Researcher: The target is a putative sterol carrier protein from Clostridia, possibly just one domain of it: MFTLEETVEKLKENISAPPGMEATTATYQFILEGDGGGNYILKFQDGRGSIEQGTAENPDVTITMQVSDFIDLVSGKLNAITAFMTGKLTISGDFNLALKLQSLL

The starting binder is a nanobody, numbered sequentially along its chain: QVQLQESGGGLVQAGGSLRLSCAASGNTSSIIHMGWYRQAPGKEREFVAGIYGSLTVYADSVKGRFTISRDNAKNTVYLQMNSLKPEDTAVYYCAAFVNTDGRWYWGQGTQVTVSS

Folding the sequences together gives this model.
């Protein structure tokens, strides 16, 4: 069982030099609802990804989910497409960019 | 714009079978997901089964009993429901997600009632 802190650390590793994202420049807003949640910004540029706490002014895509579902997603307990189909993950903005991210989670 | 037309609901005894159909029309080339959702009285709508590309996914409560399939030539998805139980009683909704506009489209729903 992962904590949110462990989950964010795993995500940092997954996105720091992500395969398949070498030419991607994008800003992702995560809105994690529920106890212990928060807002996180993932940025990809120059073949590198980073994550920081905060709210972007103009994200390319916004992903909203409960913090517990986010932990399950990144830890491998919940499949991203399943989460999308079941409504545990909602997407606003560029859906194709969301699809690019799914393989890193 | 996408329109969804459901059919195949009805009354069936426990242990029986039904096959639901959902035909999509309109701008169907950008549909990336079609699926079935259901809502029982007094409950929230829940996922039943879905198709995304070549991937099929089932809710745990229906796995092994329900089968989703697609006929791309007809832009139609089907839900074969076997070994039906009273707890499967609900309004079943077809849904589609369109990539190009980022929207969900829903059918009107079809009632499935399973009597003991």
């Amino acid at each position: 069982m992962f904590t949110l802190e462990e989950t964010v650390e795993k995500l940092k590793e997954n996105i720091s030099a992500p395969p398949g994202m070498e030419a991607t420049t994008a800003t992702y807003q995560f809105i994690l609802e529920g106890d212990g949640g928060g807002n996180y910004i993932l940025k990809f540029q120059d073949g590198r990804g980073s994550i920081e706490q905060g709210t972007a002014e103009n994200p390319d895509v916004t992903i909203t989910m409960q913090v517990s579902d986010f932990i399950d997603l990144v830890s491998g307990k919940l499949n991203a497409i399943t989460a999308f189909m079941t409504g545990k993950l909602t997407i606003s903005g560029d859906f194709n960019l969301a699809l690019k991210l799914q393989s890193l989670l | 714009q996408v329109q969804l037309q459901e059919s195949g609901g009805g009354l069936v005894q426990a242990g029986g079978s039904l096959r639901l159909s959902c035909a999509a029309s309109g701008n169907t080339s950008s549909i990336i997901h079609m699926g079935w959702y259901r809502q029982a009285p007094g409950k929230e709508r829940e996922f039943v089964a879905g198709i995304y590309g070549s991937l099929t996914v089932y809710a745990d409560s229906v796995k092994g009993r329900f089968t989703i399939s697609r006929d791309n030539a007809k832009n139609t998805v089907y839900l074969q429901m076997n070994s039906l139980k009273p707890e499967d009683t609900a309004v079943y909704y077809c849904a589609a997600f369109v990539n190009t506009d980022g929207r969900w489209y829903w059918g009107q729903g079809t009632q499935v009632t399973v009597s003991s």

Where does it sit?

Modeller: On a largely hydrophobic patch formed by the target's helical residues Ile81, Phe84, Met85, Thr86 and Phe95. The binder's CDR1 contributes Ile32 and His33, CDR2 contributes Tyr52, Leu55 and Val57, and CDR3 contributes Phe97 and Trp104. From the framework, Phe47 rests against target Met85 and Thr86, while Tyr37 hydrogen-bonds to the Met85 backbone. Every structure and outcome here is computed, and none is measured.

Researcher: With that as the template, what do I32V and L55I do?

Modeller: The predicted effect is neutral. Binder Ile32 leans on target Phe95, which the shorter valine only grazes. Leu55 lies against target Ile81, whereas isoleucine just brushes Ile81 and Met85. Binder Tyr52 also loses target Phe84. This much loosening seems tolerable, so the template stays.

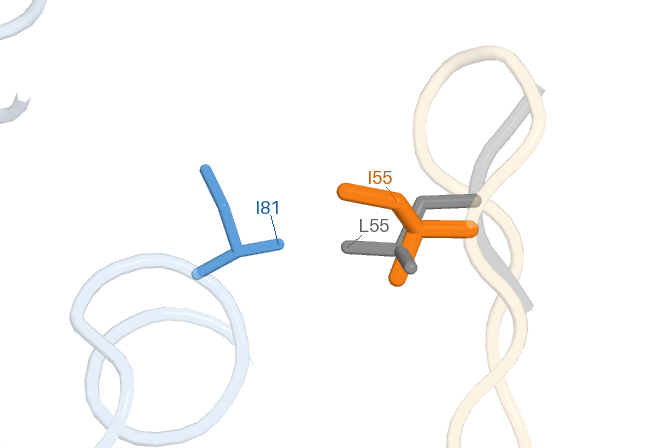
L55I beside target Ile81, with the old side chain gray, the new one orange and target residues blue. These views use one predicted model apiece and draw its polar contacts as dashes; some don't hold up in repeat predictions, and the text doesn't count them.

Researcher: How about I51V with N99S?

Modeller: The design is about as likely to bind, by the model, and the template is unchanged. In CDR2, either residue at 51 only skims target Met85. In CDR3, Asn99 lightly meets target Phe95 and Asn96, and serine makes no lasting contact. There is probably little to lose at either spot.

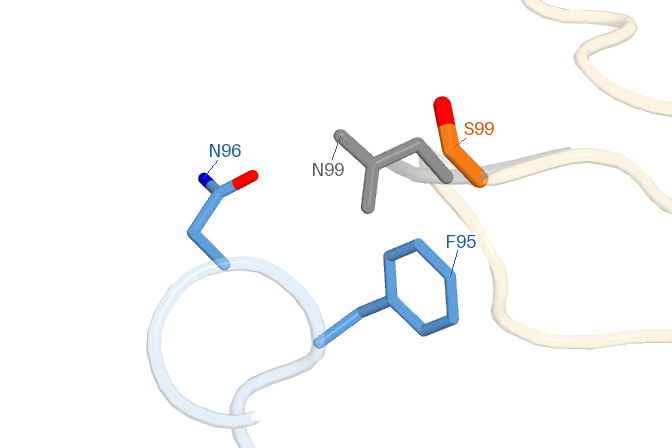
N99S with target Phe95 and Asn96.

Researcher: And I32V with V57L?

Modeller: No real change is expected, so neither is kept. Val32 again eases away from target Phe95. Binder Val57 touches target Met85, and the longer leucine reaches Thr82 too, while binder Asn99 settles against Phe95. The added contacts bring no net predicted gain.

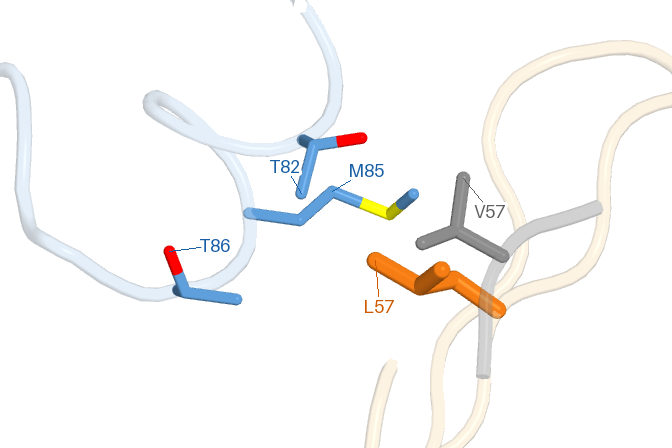
V57L with target Thr82, Met85 and Thr86.

Researcher: What happens with L55I, V57L and F97H together?

Modeller: That design is expected to be a weaker binder. In the template, Leu55 covers target Ile81, Val57 covers Met85, and Phe97 sits against Phe84 and Phe95. The variant cannot be placed reliably, so its contacts are unknown. Ile55 and Leu57 have each appeared in a neutral design, which makes F97H the suspect: a smaller, more polar ring may suit those phenylalanines poorly.

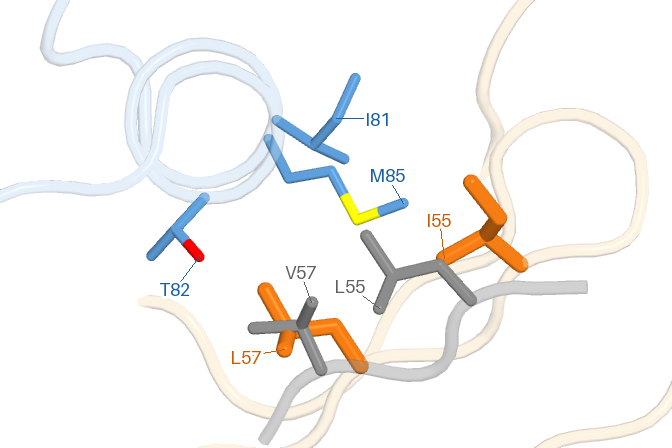
V57L and L55I with target Ile81, Thr82 and Met85.

Researcher: What about H33D, Y52F and F97I?

Modeller: The predicted effect is negative, and the binding position becomes uncertain. Binder His33 normally touches target Met85, Tyr52 spans Ile81, Phe84, Met85 and Phe95, and Phe97 meets both phenylalanines. Aspartate would bring charge to a greasy surface, and isoleucine removes an aromatic ring. Either could hurt, but the three mutations cannot be separated.

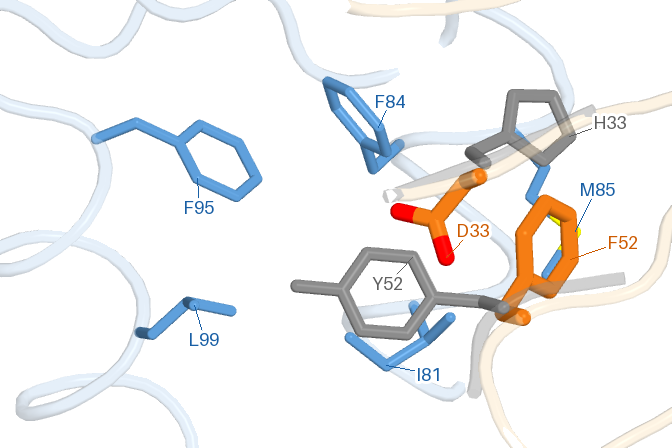
Y52F and H33D overlaid on the template's pose, with target Ile81, Phe84, Met85, Phe95 and Leu99.

Researcher: And V57I with F97I?

Modeller: It is less likely to bind, by the model. No dependable arrangement replaces the one with Val57 on target Met85 and Phe97 on Phe84 and Phe95. Isoleucine is still hydrophobic, so position 97 may need phenylalanine's broad, flat shape, although V57I could share the blame. The starting design remains the template.

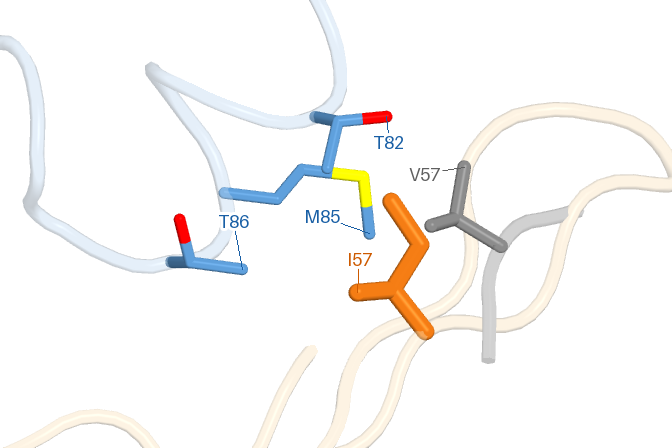
V57I with target Thr82, Met85 and Thr86.

Researcher: What does G102S do?

Modeller: This design is expected to be a stronger binder. Gly102 in CDR3 has no persistent contact, whereas serine hydrogen-bonds to the backbone of target Gly93 and Phe95. Binder Tyr52 loses Phe84, but the new bonds plausibly outweigh that. A small hydroxyl side chain suits exposed backbone at the edge of a hydrophobic patch, and serine may also steady the binder's loop. This becomes the template.

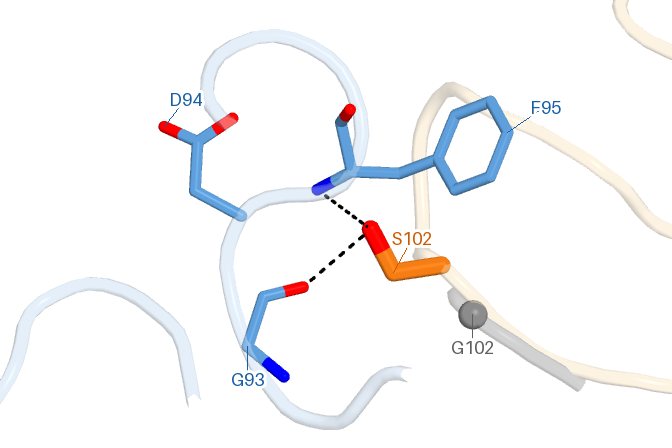
G102S with target Gly93, Asp94 and Phe95.

Researcher: How does Y52T fare on that template?

Modeller: Its predicted effect is negative, so Tyr52 stays. The tyrosine bridges target Ile81, Met85 and Phe95, and with threonine the model finds no trustworthy fit. A short, partly polar side chain probably leaves too much of that surface uncovered.

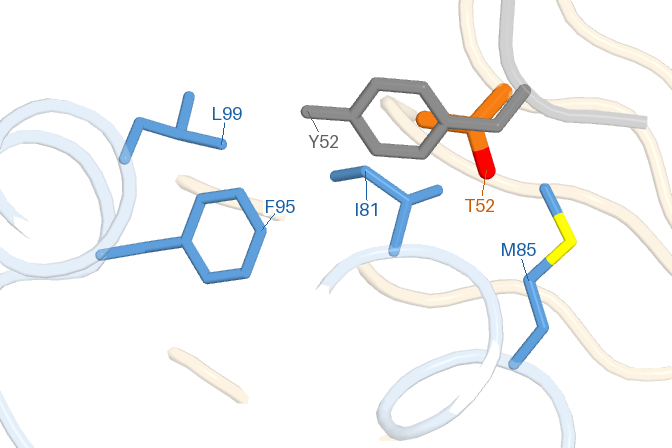
Y52T with target Ile81, Met85, Phe95 and Leu99.

Researcher: And L55P?

Modeller: A much weaker binder is expected. Leu55 rests on target Ile81 and Met85 in this template, and the proline variant has no well-defined placement. Since an earlier design tolerates isoleucine here, the trouble may be proline's short reach or the constraint it puts on the CDR2 backbone.

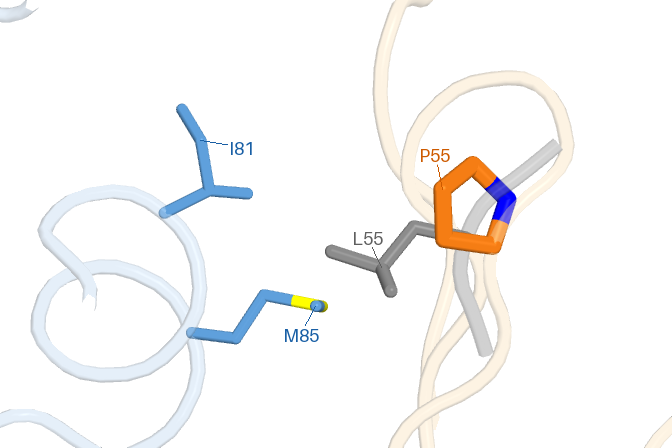
L55P overlaid on the template's pose, with target Ile81 and Met85.

Researcher: What about V57I with F97K?

Modeller: The predicted effect is strongly negative, with no reliable complex to inspect. Val57 on target Met85 changes only modestly, but lysine would put a charge where Phe97 nestles against Phe84 and Phe95. That is the likelier cause, though it is not isolated.

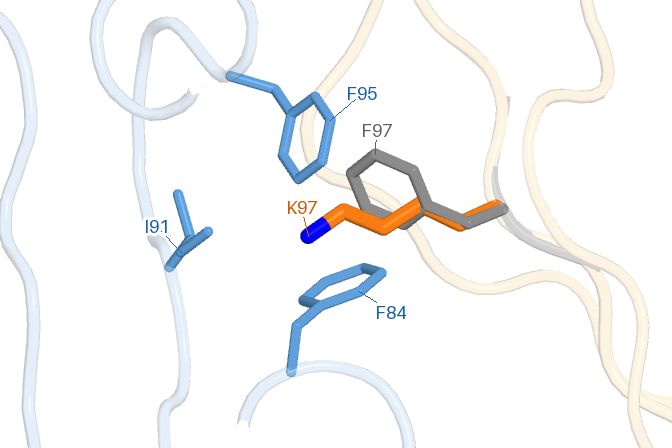
F97K overlaid on the template's pose, with target Phe84, Ile91 and Phe95.

Researcher: What does G50F give?

Modeller: A design far less likely to bind, by the model. Gly50 in CDR2 only just meets target Met85, and the phenylalanine version cannot be positioned with confidence. I infer that the glycine leaves room for the methionine and the surrounding binder side chains, and that a ring would crowd them.

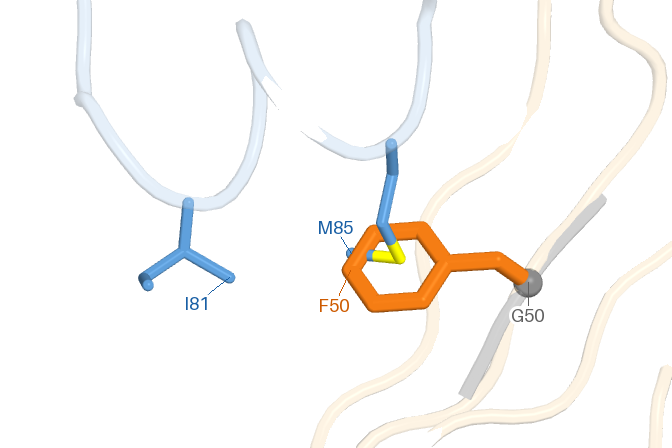
G50F overlaid on the template's pose, with target Ile81 and Met85.

Researcher: And I32L with W104F?

Modeller: This is expected to be a much weaker binder. The template has Ile32 against target Phe95 and Trp104 against Phe84, while the variant's placement is unresolved. Both mutations stay hydrophobic, so shape may be at issue, but the contacts don't explain it. The template still carries only G102S.

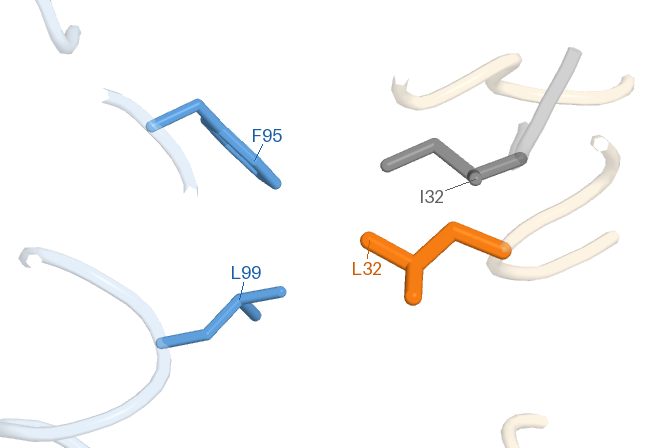
I32L with target Phe95 and Leu99.

Researcher: What about Y52F with W104F?

Modeller: The predicted effect is positive, and both enter the template. Phe52 keeps the tyrosine's contacts with target Ile81, Met85 and Phe95 and regains Phe84. Phe104 meets Phe84 as the tryptophan does. Nonpolar rings may fit this patch more snugly, though neither mutation can take sole credit. The result also shifts suspicion for the previous design toward Leu32.

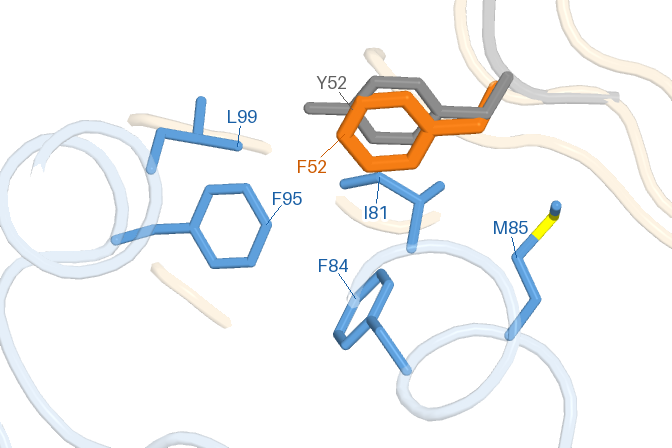
Y52F with target Ile81, Phe84, Met85, Phe95 and Leu99.

Researcher: And F52I by itself?

Modeller: Binding becomes far less likely, by the model, so Phe52 stays. Its ring spans target Ile81, Phe84, Met85 and Phe95, and the isoleucine variant finds no convincing position. With these neighbours, the smaller side chain presumably leaves a gap in the middle of the interface.

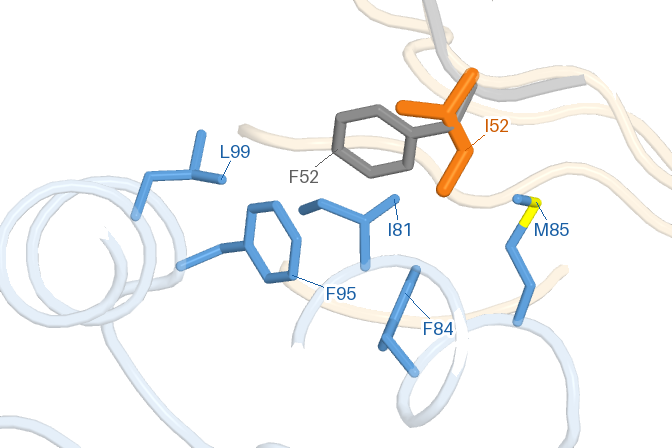
F52I overlaid on the template's pose, with target Ile81, Phe84, Met85, Phe95 and Leu99.

Researcher: What if H33Y, F52I and V98G come together?

Modeller: The design is expected to bind about as well as the template, which stays. Ile52 keeps only target Phe84 and Met85, but Tyr33 reaches both, where histidine meets just Met85. Position 98 in CDR3 has no stable contact either way. Binder Leu55 loses Met85, and the hydrogen bonds from Asn99 to target Asn96 and from Ser102 to the Phe95 backbone disappear. Tyr33 may supply the aromatic bulk missing at 52, though V98G could contribute.

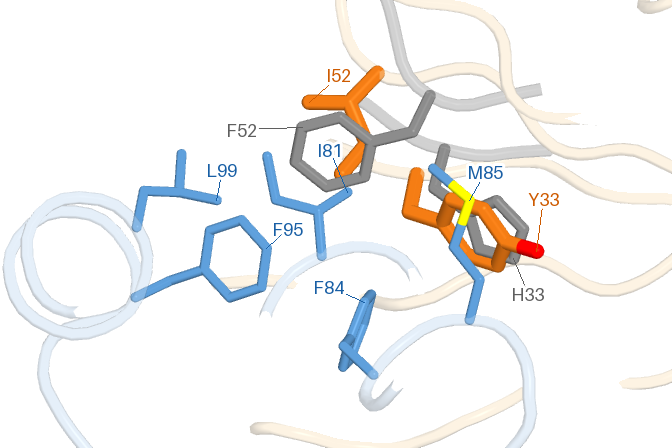
F52I and H33Y with target Ile81, Phe84, Met85, Phe95 and Leu99.

Researcher: And I32V, H33Y and F52I?

Modeller: That is expected to be a much stronger binder, and it becomes the template. Val32 keeps the contact with target Phe95, and Tyr33 again adds Phe84 to Met85. Ile52 gives up Ile81 and Phe84, holds Met85 and Phe95, and reaches Leu99. Binder Ser102 gains contact with target Ser92, although Leu55, Asn99 and Ser102 suffer the same losses as in the previous design.

Perhaps the smaller Val32 lets Ile52 settle toward Phe95 and Leu99. However, this design also retains Val98, so the gain over the previous one cannot be assigned to I32V alone.

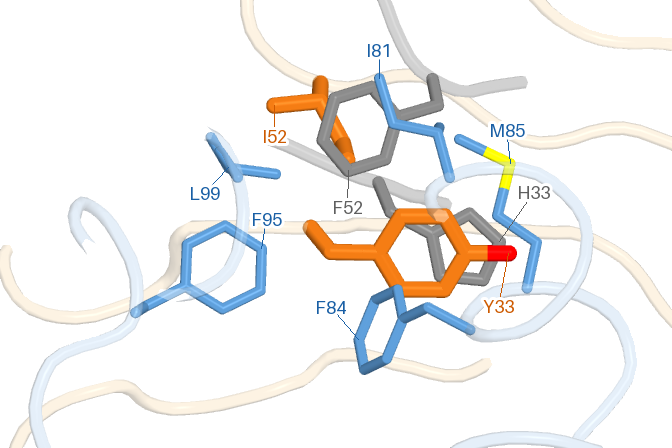
F52I and H33Y, here in the Val32 design, with target Ile81, Phe84, Met85, Phe95 and Leu99.

Researcher: Which design is best overall?

Modeller: That last one, which carries I32V, H33Y, Y52I, G102S and W104F relative to the start. It is far more likely to bind, by the model, and its predicted interface is confident: QVQLQESGGGLVQAGGSLRLSCAASGNTSSIVYMGWYRQAPGKEREFVAGIIGSLTVYADSVKGRFTISRDNAKNTVYLQMNSLKPEDTAVYYCAAFVNTDSRFYWGQGTQVTVSS

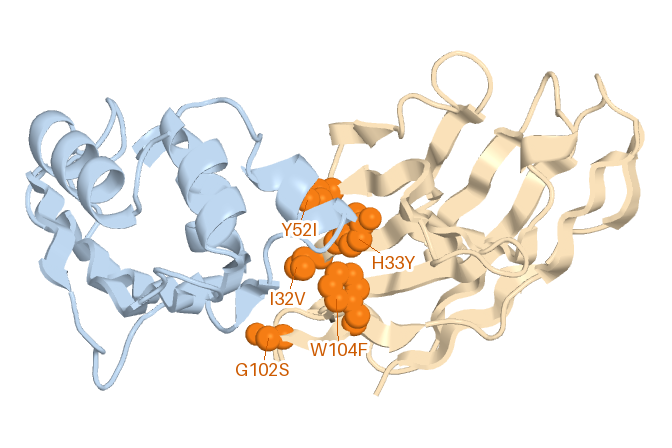
The whole final complex, with the target pale blue, the binder pale orange and side chains that differ from the start as orange spheres.

Researcher: So what does this target want from a binder?

Modeller: The predictions favor close hydrophobic coverage of target Phe84, Met85 and Phe95. Binder Phe97 meets both phenylalanines and Ile91, and every design that replaces it is expected to be weaker, though always alongside other mutations. Phe104 adds a ring at Phe84. Positions 32, 33 and 52 appear to work as a set: with His33, an aromatic at 52 is favored, while the best combination is Val32, Tyr33 and Ile52.

Around that core, aliphatic residues at 55 and 57 cover target Ile81 and Met85, with framework Phe47 against Met85 and Thr86. Polar groups are favored where they can reach target backbone, as binder Tyr37 does at Met85, Asn99 at Phe95 and Ser102 at Gly93.

The predictions argue against bulk at 50, proline at 55 and shrinking 52 without changing its neighbours. More tentatively, they also disfavor leucine at 32 and charge at 33 or 97.